User: How does a small helical protein hold on to a surface where greasy side chains lie among charged ones? The target is the Tfp pilus assembly protein PilF, from Cyanophyceae, and the binder is a 94-residue minibinder.

Target sequence: MSESMSNLRSRVYSSLILSPLVLLANGFWGSPPPSLAQDIPLAQLQPQQQRQQQRRQRLREGNEHLVNQDYEAAEAIFRELIEDYPQDSLLRYKLGDVLSAQYRYEEASQAYQEAIRLNEDHALAYNALGNLRSNQGRLDEAVSLYERALEINDRYVEAMQNLGRVLAELERFAAASQVLSQALEIAVERDELWKALEVAKLLEQVNARRGLV

Starting binder: MTKENIRALARILLEFILNTGDTSNLDDLIDALMEVENSPPEDQFRNLKKAARKLRDRFRKSLGKPSSSGSSSSSSSSDEELLNALEEFLNSLD

A model of the two together, with the target as the first chain:
Amino acid sequence: MSESMSNLRSRVYSSLILSPLVLLANGFWGSPPPSLAQDIPLAQLQPQQQRQQQRRQRLREGNEHLVNQDYEAAEAIFRELIEDYPQDSLLRYKLGDVLSAQYRYEEASQAYQEAIRLNEDHALAYNALGNLRSNQGRLDEAVSLYERALEINDRYVEAMQNLGRVLAELERFAAASQVLSQALEIAVERDELWKALEVAKLLEQVNARRGLV
Amino acid sequence: MTKENIRALARILLEFILNTGDTSNLDDLIDALMEVENSPPEDQFRNLKKAARKLRDRFRKSLGKPSSSGSSSSSSSSDEELLNALEEFLNSLD
């Protein structure tokens, strides 16, 4: 099995495997919900709040299926949500992630591009599309997409890491080393030690190749 | 307890890299740290000590071990503090 296939699978799984609780805590679903034990009964909410609560619940169900690798069920839920919320960039991005996990890369690409069309500042979608272009060997396009993600969020460690990897494949070792050093610094600052070690390992590989060139 | 010790070693390694910029032969050190995390519980303490000793030996090499010509690489006081913290950590494992 080629090294690029292993890297694609790893990148796809890391971008898709977030627990619903981590996503909720980080604001990926909008505002943090109250605990399930403390939720206000749906019948007591105003109609707009009822729709938001129902949307959040369906999102949790889709993410639960995704975590359990029930990709067909996750896909069905996100397509259902897209019918109800056709302008929601996050839902298009989620659909892209589920399609990527199923190795349906052209469909995933279309979903990520639609997420970007709906929200031109969707850093996660740019990073995810960059991963797809990288795995297709379209490395210069991947660089542009990761750079766009970093223009939107200049502390986006995963995009820095992905950019560094692609720059190294392009033999742009000085640029790769620079962006990976920035990623390392941020990951250490955030106390994300395993991510920081992962970035440090890539930085060592880049620096070793830089010394040979 | 073991997780705390793994995190302490990882922090020391990462601060060394940030302070010095030296990423030489880092792959073996990172693999050693990950080996501790992935080891069966009965092996974790032994592998923790092994990883810590590898890190200490690497720090000593990088910080300009004594040279027969009488020259040594200059190092910051923060680098010496990291080495001392690592030596104290190793002593605490005995």

Expert: It has to cover the nonpolar patches without cutting charged groups off from water or a partner. All the structures and binding effects here are computed, and none is measured. Each step changes the binder and is compared with the template, the best design so far.

User: What does p.Leu18Trp do? This helix 1 leucine rests on target Leu184, Glu185 and Val188.

Expert: Computed binding goes down sharply, and no reliable pose emerges. The indole ring is probably too large for the space leucine fills.

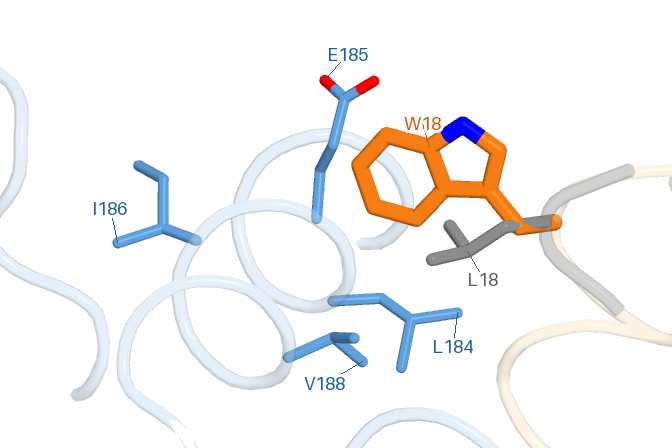
Close-up of p.Leu18Trp near target Leu184, Glu185 and Val188, with the old side chain gray, the new one orange and target residues blue. The close-ups each come from a single predicted structure, whose polar contacts are dashed; some don't hold up in repeat predictions, and the text doesn't count them.

User: Suppose p.Leu14Ala, p.Leu18Ile, p.Asp27Leu and p.Ile30Leu come together. Binder Leu14 touches target Val188, Leu193, Ala196 and Leu197, with binder Leu18 a turn along. In helix 2, Asp27 meets target Lys201 and Glu204, and Ile30 touches target Leu197, Ala200 and Lys201.

Expert: Predicted affinity decreases greatly, leaving the pose uncertain. Lost nonpolar bulk and a lost salt bridge are plausible causes, but no single change can be blamed.

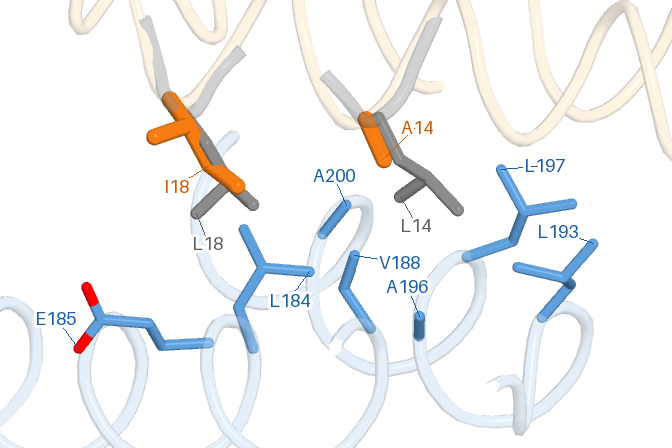
p.Leu14Ala and p.Leu18Ile near target Leu184, Val188, Leu193 and Leu197.

User: And p.Arg11Glu? That arginine forms a salt bridge with target Asp191.

Expert: There is a large decrease in predicted affinity, with no dependable pose. The reversal likely turns attraction into repulsion between carboxylates.

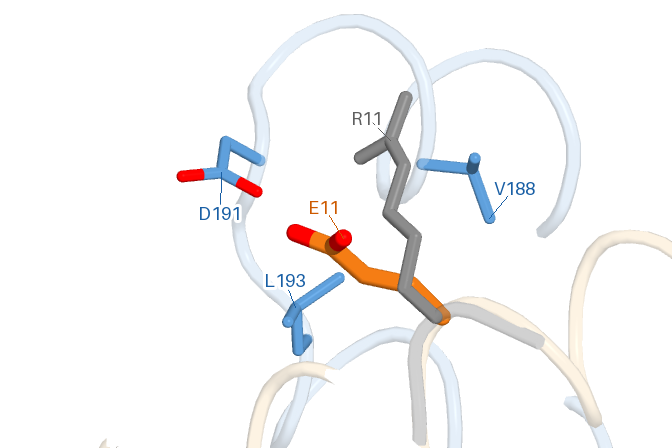
p.Arg11Glu beside target Val188, Asp191 and Leu193.

User: How about p.Glu37Arg, where the helix 2 glutamate lies against target Trp194?

Expert: Computed binding goes up, and this becomes the template. Arginine touches the same tryptophan, so the contacts alone do not explain the gain. A positive side chain may simply suit the electron-rich ring better.

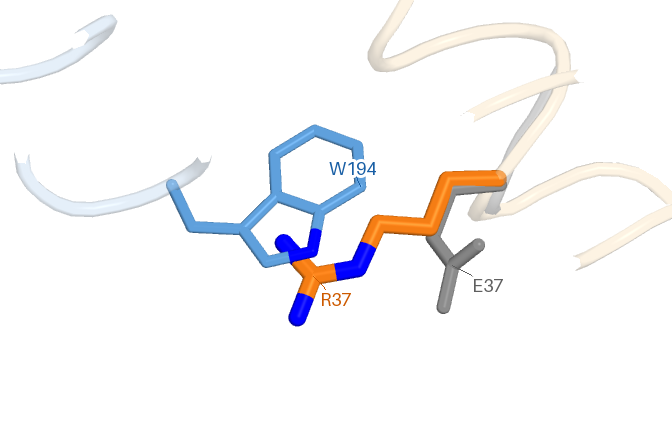
p.Glu37Arg beside target Trp194.

User: In the loop before helix 2, Asn25 has a backbone hydrogen bond with target Glu204. What follows from p.Asn25Tyr?

Expert: Predicted affinity stays about level, so asparagine remains. Tyrosine finds no lasting partner and the binder shifts, gaining contacts with target Lys201 while losing some with target Leu197, Leu203 and Asn207. These may roughly cancel.

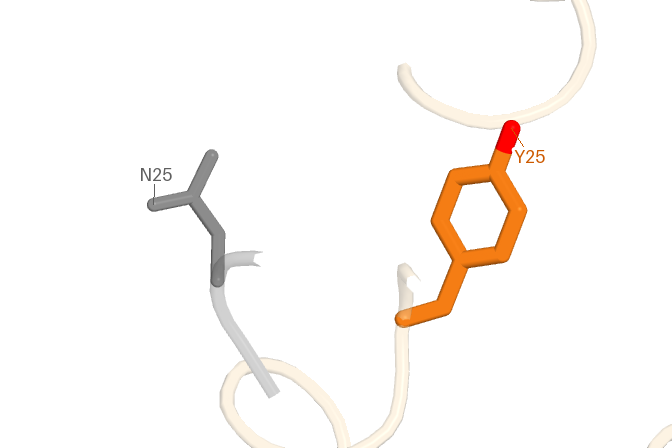
p.Asn25Tyr, with no target residue close enough to draw.

User: Consider p.Arg11Glu, p.Leu18Phe, p.Arg37Tyr and p.Ala85Phe. Binder Arg11 bonds to target Asp191 and the Val188 backbone, binder Leu18 covers the target's Leu184 patch, and binder Arg37 meets target Trp194. Ala85, in helix 4, has no regular contact.

Expert: Computed binding goes far down, and the binder cannot be placed with confidence. The reversal at position 11 does this alone, so the step says little about the other changes.

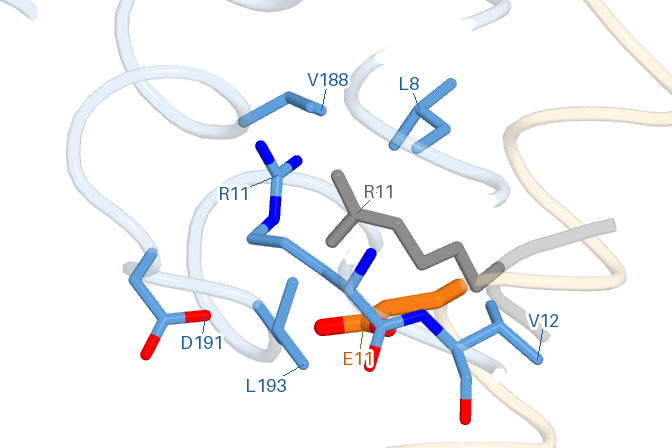
p.Arg11Glu near target Val188, Asp191 and Leu193.

User: What about p.Leu26Glu? Leucine begins helix 2, touching target Ala200 and Glu204, with a backbone hydrogen bond to the latter.

Expert: Predicted affinity decreases steeply, without a trustworthy pose. An acid here probably repels target Glu204 and makes a poor cover for the alanine.

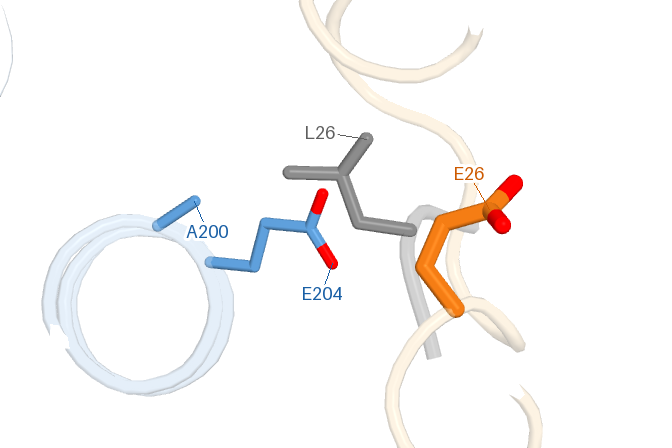
p.Leu26Glu beside target Ala200 and Glu204.

User: Take p.Leu18Val, p.Leu26Ile, p.Ile30Met and p.Met34Arg. The leucines sit as before, while binder Ile30 touches target Leu197 and Lys201, and binder Met34 touches target Trp194.

Expert: A large drop in computed binding follows, and no pose is convincing. Reshaping several nonpolar contacts while adding a charge may spoil the fit, though the effects cannot be separated.

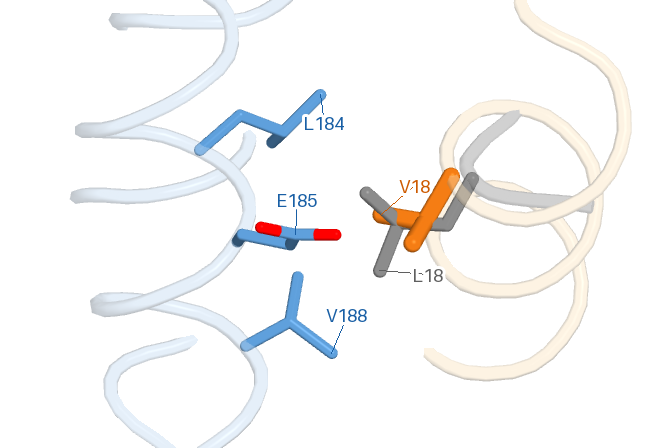
p.Leu18Val near target Leu184, Glu185 and Val188.

User: What happens with p.Arg7Ile, p.Asp27Glu, p.Glu81Ser and p.Ala85Leu? Binder Arg7 pairs with target Asp191 and leans on target Leu193. Binder Asp27 has a backbone bond to target Glu204, despite their like charges. The other two have no stable contact.

Expert: Predicted affinity decreases. Binder Ile7 keeps target Leu193 but loses Asp191. Binder Glu27 touches target Lys201 and stays near Glu204 without the backbone bond, while positions 81 and 85 remain unengaged. The missing polar bonds are likely contributors.

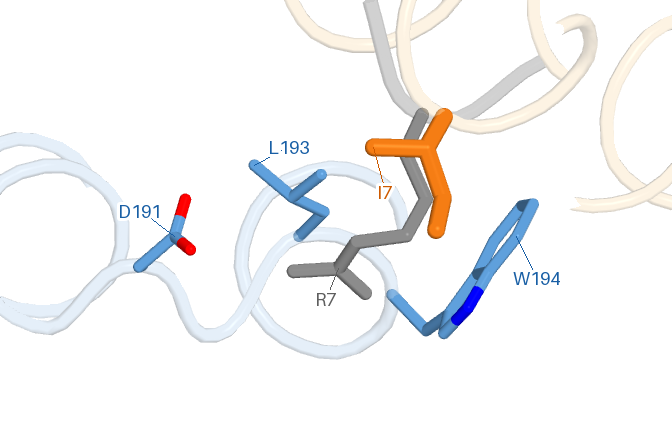
p.Arg7Ile beside target Asp191, Leu193 and Trp194.

User: And p.Arg7Leu, p.Leu26Pro, p.Asp31Pro and p.Arg37Thr? In order, the old residues engage target Asp191 and Leu193, Ala200 and Glu204, Lys201 by a salt bridge, and Trp194.

Expert: Computed binding goes down here. Binder Leu7 touches target Leu193 and Trp194, Pro31 only grazes target Lys201, and Pro26 and Thr37 lose steady contact. Salt bridges disappear and proline may distort helix 2, so several explanations fit.

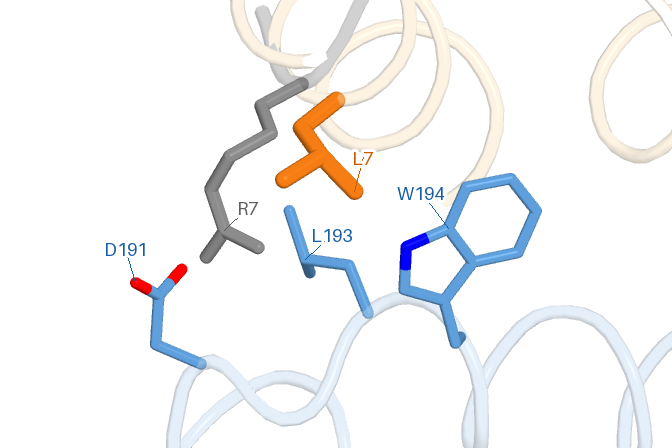
p.Arg7Leu beside target Asp191, Leu193 and Trp194.

User: Glu88, in helix 4, has no consistent target partner. Does p.Glu88Gly matter?

Expert: Predicted affinity hardly moves, and the template is kept. Glycine has no partner either, and the loss of binder Asn25's backbone bond to target Glu204 appears tolerable.

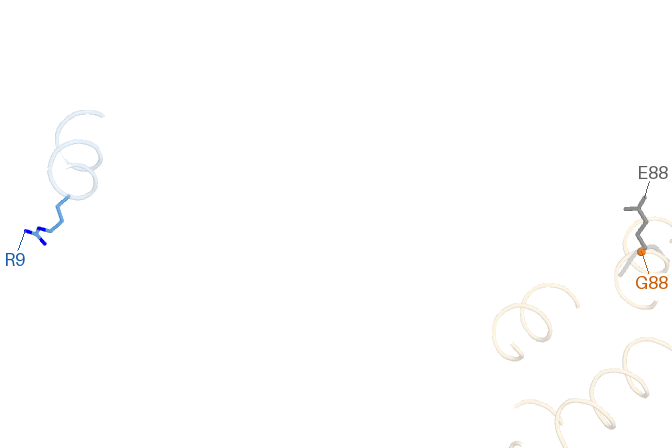
p.Glu88Gly near target Arg9.

User: Glu15, in helix 1, also lacks a regular contact. What does p.Glu15Gln do?

Expert: Predicted affinity increases, so the change is carried forward. Glutamine just brushes target Val188. Elsewhere, binder Ile17 gains target Leu184 and binder Met34 gains target Glu198, while binder Ile6 leaves target Trp194 and some hydrogen bonds to the target backbone lapse. Removing a negative charge may help on a surface bearing Glu185 and Asp191.

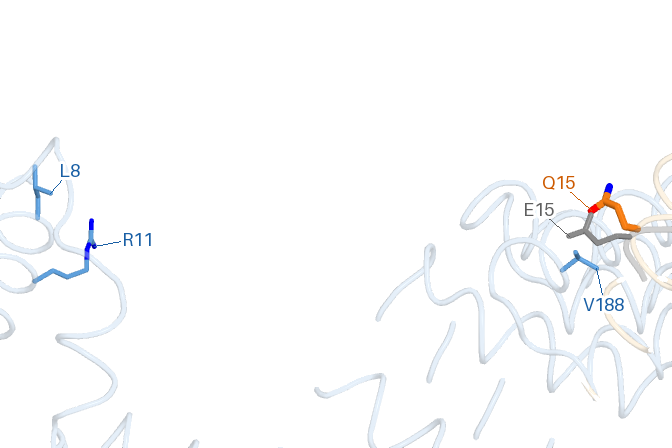
p.Glu15Gln near target Leu8, Arg11 and Val188.

User: What of p.Leu26Val, p.Asp27Thr, p.Met34Phe and p.Arg58Leu? In this template, binder Asp27 lies against target Glu204, and binder Met34 touches target Leu197, Glu198 and Lys201. Leu26 now has no steady contact, nor has Arg58 in helix 3.

Expert: Computed binding goes up, and all four enter the template. The binder shifts: Val26 rests on target Glu204, and both Val26 and Thr27 make backbone bonds to it, with threonine adding another hydrogen bond. Phe34 covers target Trp194 and Leu197, while Leu58 stays unengaged. Helix 1 gains contacts with target Leu193 and Trp194, though binder Arg37 loses a salt bridge to target Glu198. Relieved repulsion and aromatic packing could both help, but neither is isolated.

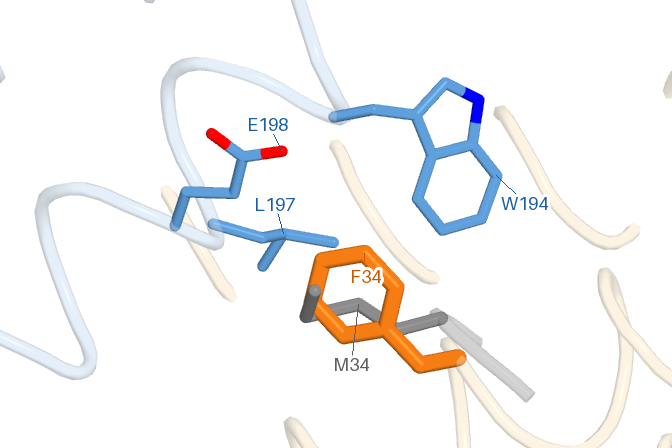
p.Met34Phe beside target Trp194, Leu197 and Glu198.

User: How does p.Ile30Val fare? The isoleucine touches target Leu197, Ala200 and Lys201.

Expert: Computed binding is essentially unchanged, so isoleucine stays. In a shifted pose, the shorter valine loses target Ala200 but keeps the others. Binder Thr27 picks up target Lys201, perhaps compensating.

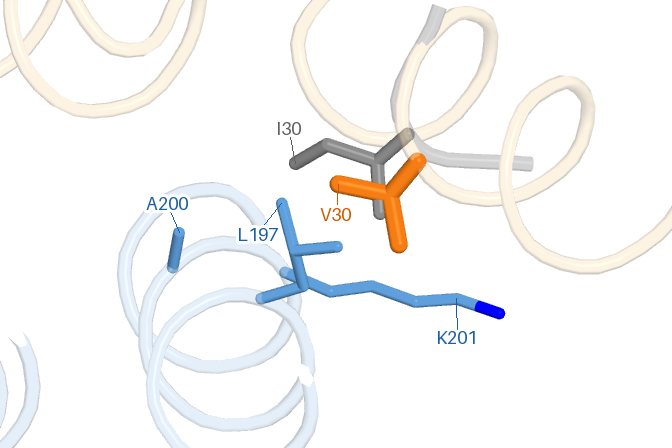
p.Ile30Val beside target Leu197, Ala200 and Lys201.

User: And p.Ala8Ile, at a helix 1 position with no persistent contact?

Expert: It makes little difference to predicted affinity and is not adopted. The pose moves and isoleucine reaches target Arg9, a contact that apparently adds little.

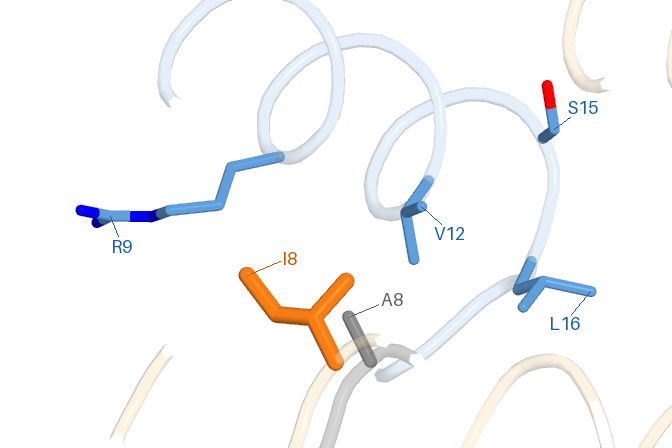
p.Ala8Ile near target Arg9, Val12, Ser15 and Leu16.

User: Phe89, in helix 4, has no steady hold on the target. What about p.Phe89Leu?

Expert: Computed binding holds about steady, and phenylalanine is retained. The binder shifts and its Thr27 meets target Lys201, but leucine makes no regular contact, suggesting that this position lies outside the interface.

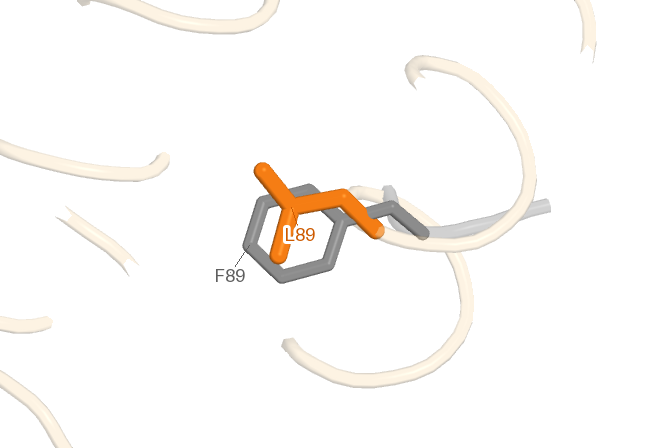
p.Phe89Leu, with no target residue close enough to draw.

User: What comes of p.Leu14Met? That leucine sits among target Val188, Leu193, Ala196 and Leu197.

Expert: Predicted affinity decreases sharply. The pose shifts, and methionine keeps the other partners but loses target Leu193. Leucine's branched shape probably fills this hollow better than a flexible, unbranched chain.

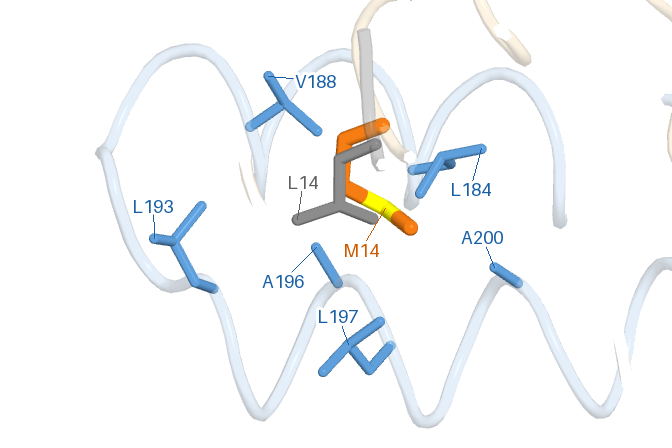
p.Leu14Met among target Val188, Leu193, Ala196 and Leu197.

User: And p.Val26Asn? Valine rests on target Glu204 and bonds to it through the backbone.

Expert: Computed binding goes down. Asparagine keeps the backbone bond but loses the packing. As the binder moves, its Asn25, Leu18 and Ile30 lose target Glu204, Glu185 and Ala200 respectively, despite some new contacts elsewhere. Together with the glutamate result, this suggests a preference for a nonpolar side chain at position 26.

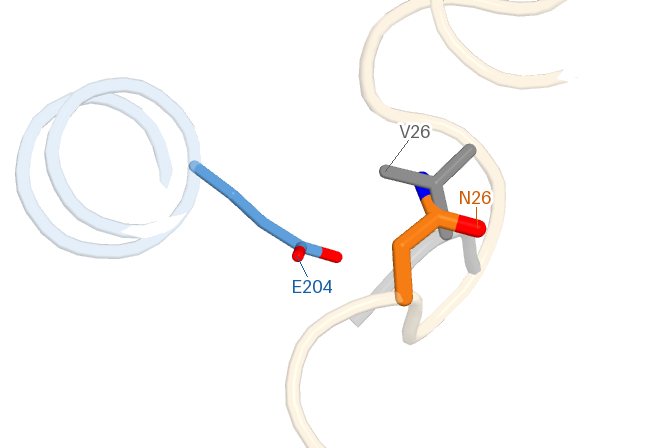
p.Val26Asn beside target Glu204.

User: Which design is best overall?

Expert: The template carrying p.Glu15Gln, p.Leu26Val, p.Asp27Thr, p.Met34Phe, p.Glu37Arg and p.Arg58Leu. Its predicted affinity is far above that of the starting binder, and its interface is modelled with confidence.

Final binder: MTKENIRALARILLQFILNTGDTSNVTDLIDALFEVRNSPPEDQFRNLKKAARKLRDLFRKSLGKPSSSGSSSSSSSSDEELLNALEEFLNSLD

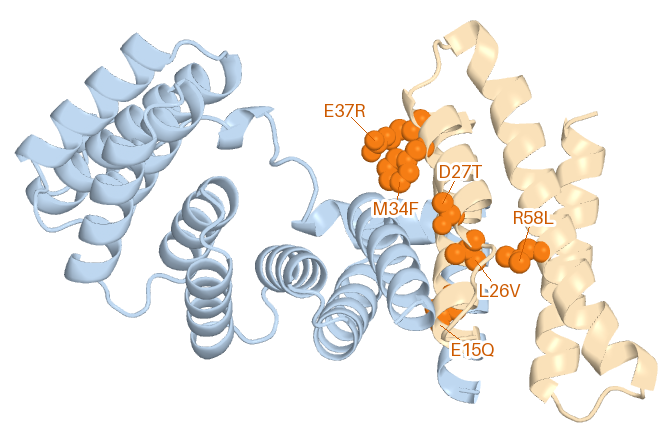
The whole final complex, with the target pale blue, the binder pale orange and side chains that differ from the start as orange spheres.

User: So what does this target want from a binder?

Expert: The predictions favor a closely fitted nonpolar center on helices 1 and 2. Binder Leu14 fills the hollow formed by target Val188, Leu193, Ala196 and Leu197, and binder Leu18 covers target Leu184, Glu185 and Val188. Binder Ile30, Leu33 and Phe34 gather around target Leu197, with valine tolerated at position 30. Binder Ile6, Phe34 and Arg37 meet target Trp194, and arginine does better than glutamate at position 37.

Around that center, they favor complementary charges: binder Arg7 and Arg11 for target Asp191, and binder Asp31 for target Lys201. Position 15 prefers glutamine, which touches target Leu8 in the final model, to glutamate. The start of helix 2 offers backbone bonds to target Glu204, with nonpolar Val26 and neutral Thr27, although these two and Phe34 are supported only as part of a group.

The changes to avoid are an acid at binder position 11 or 26, asparagine at 26, methionine at 14 and tryptophan at 18. Even a similar nonpolar side chain can lower computed binding greatly at the center, whereas the single changes tried at binder positions 8, 25, 88 and 89 leave it about the same.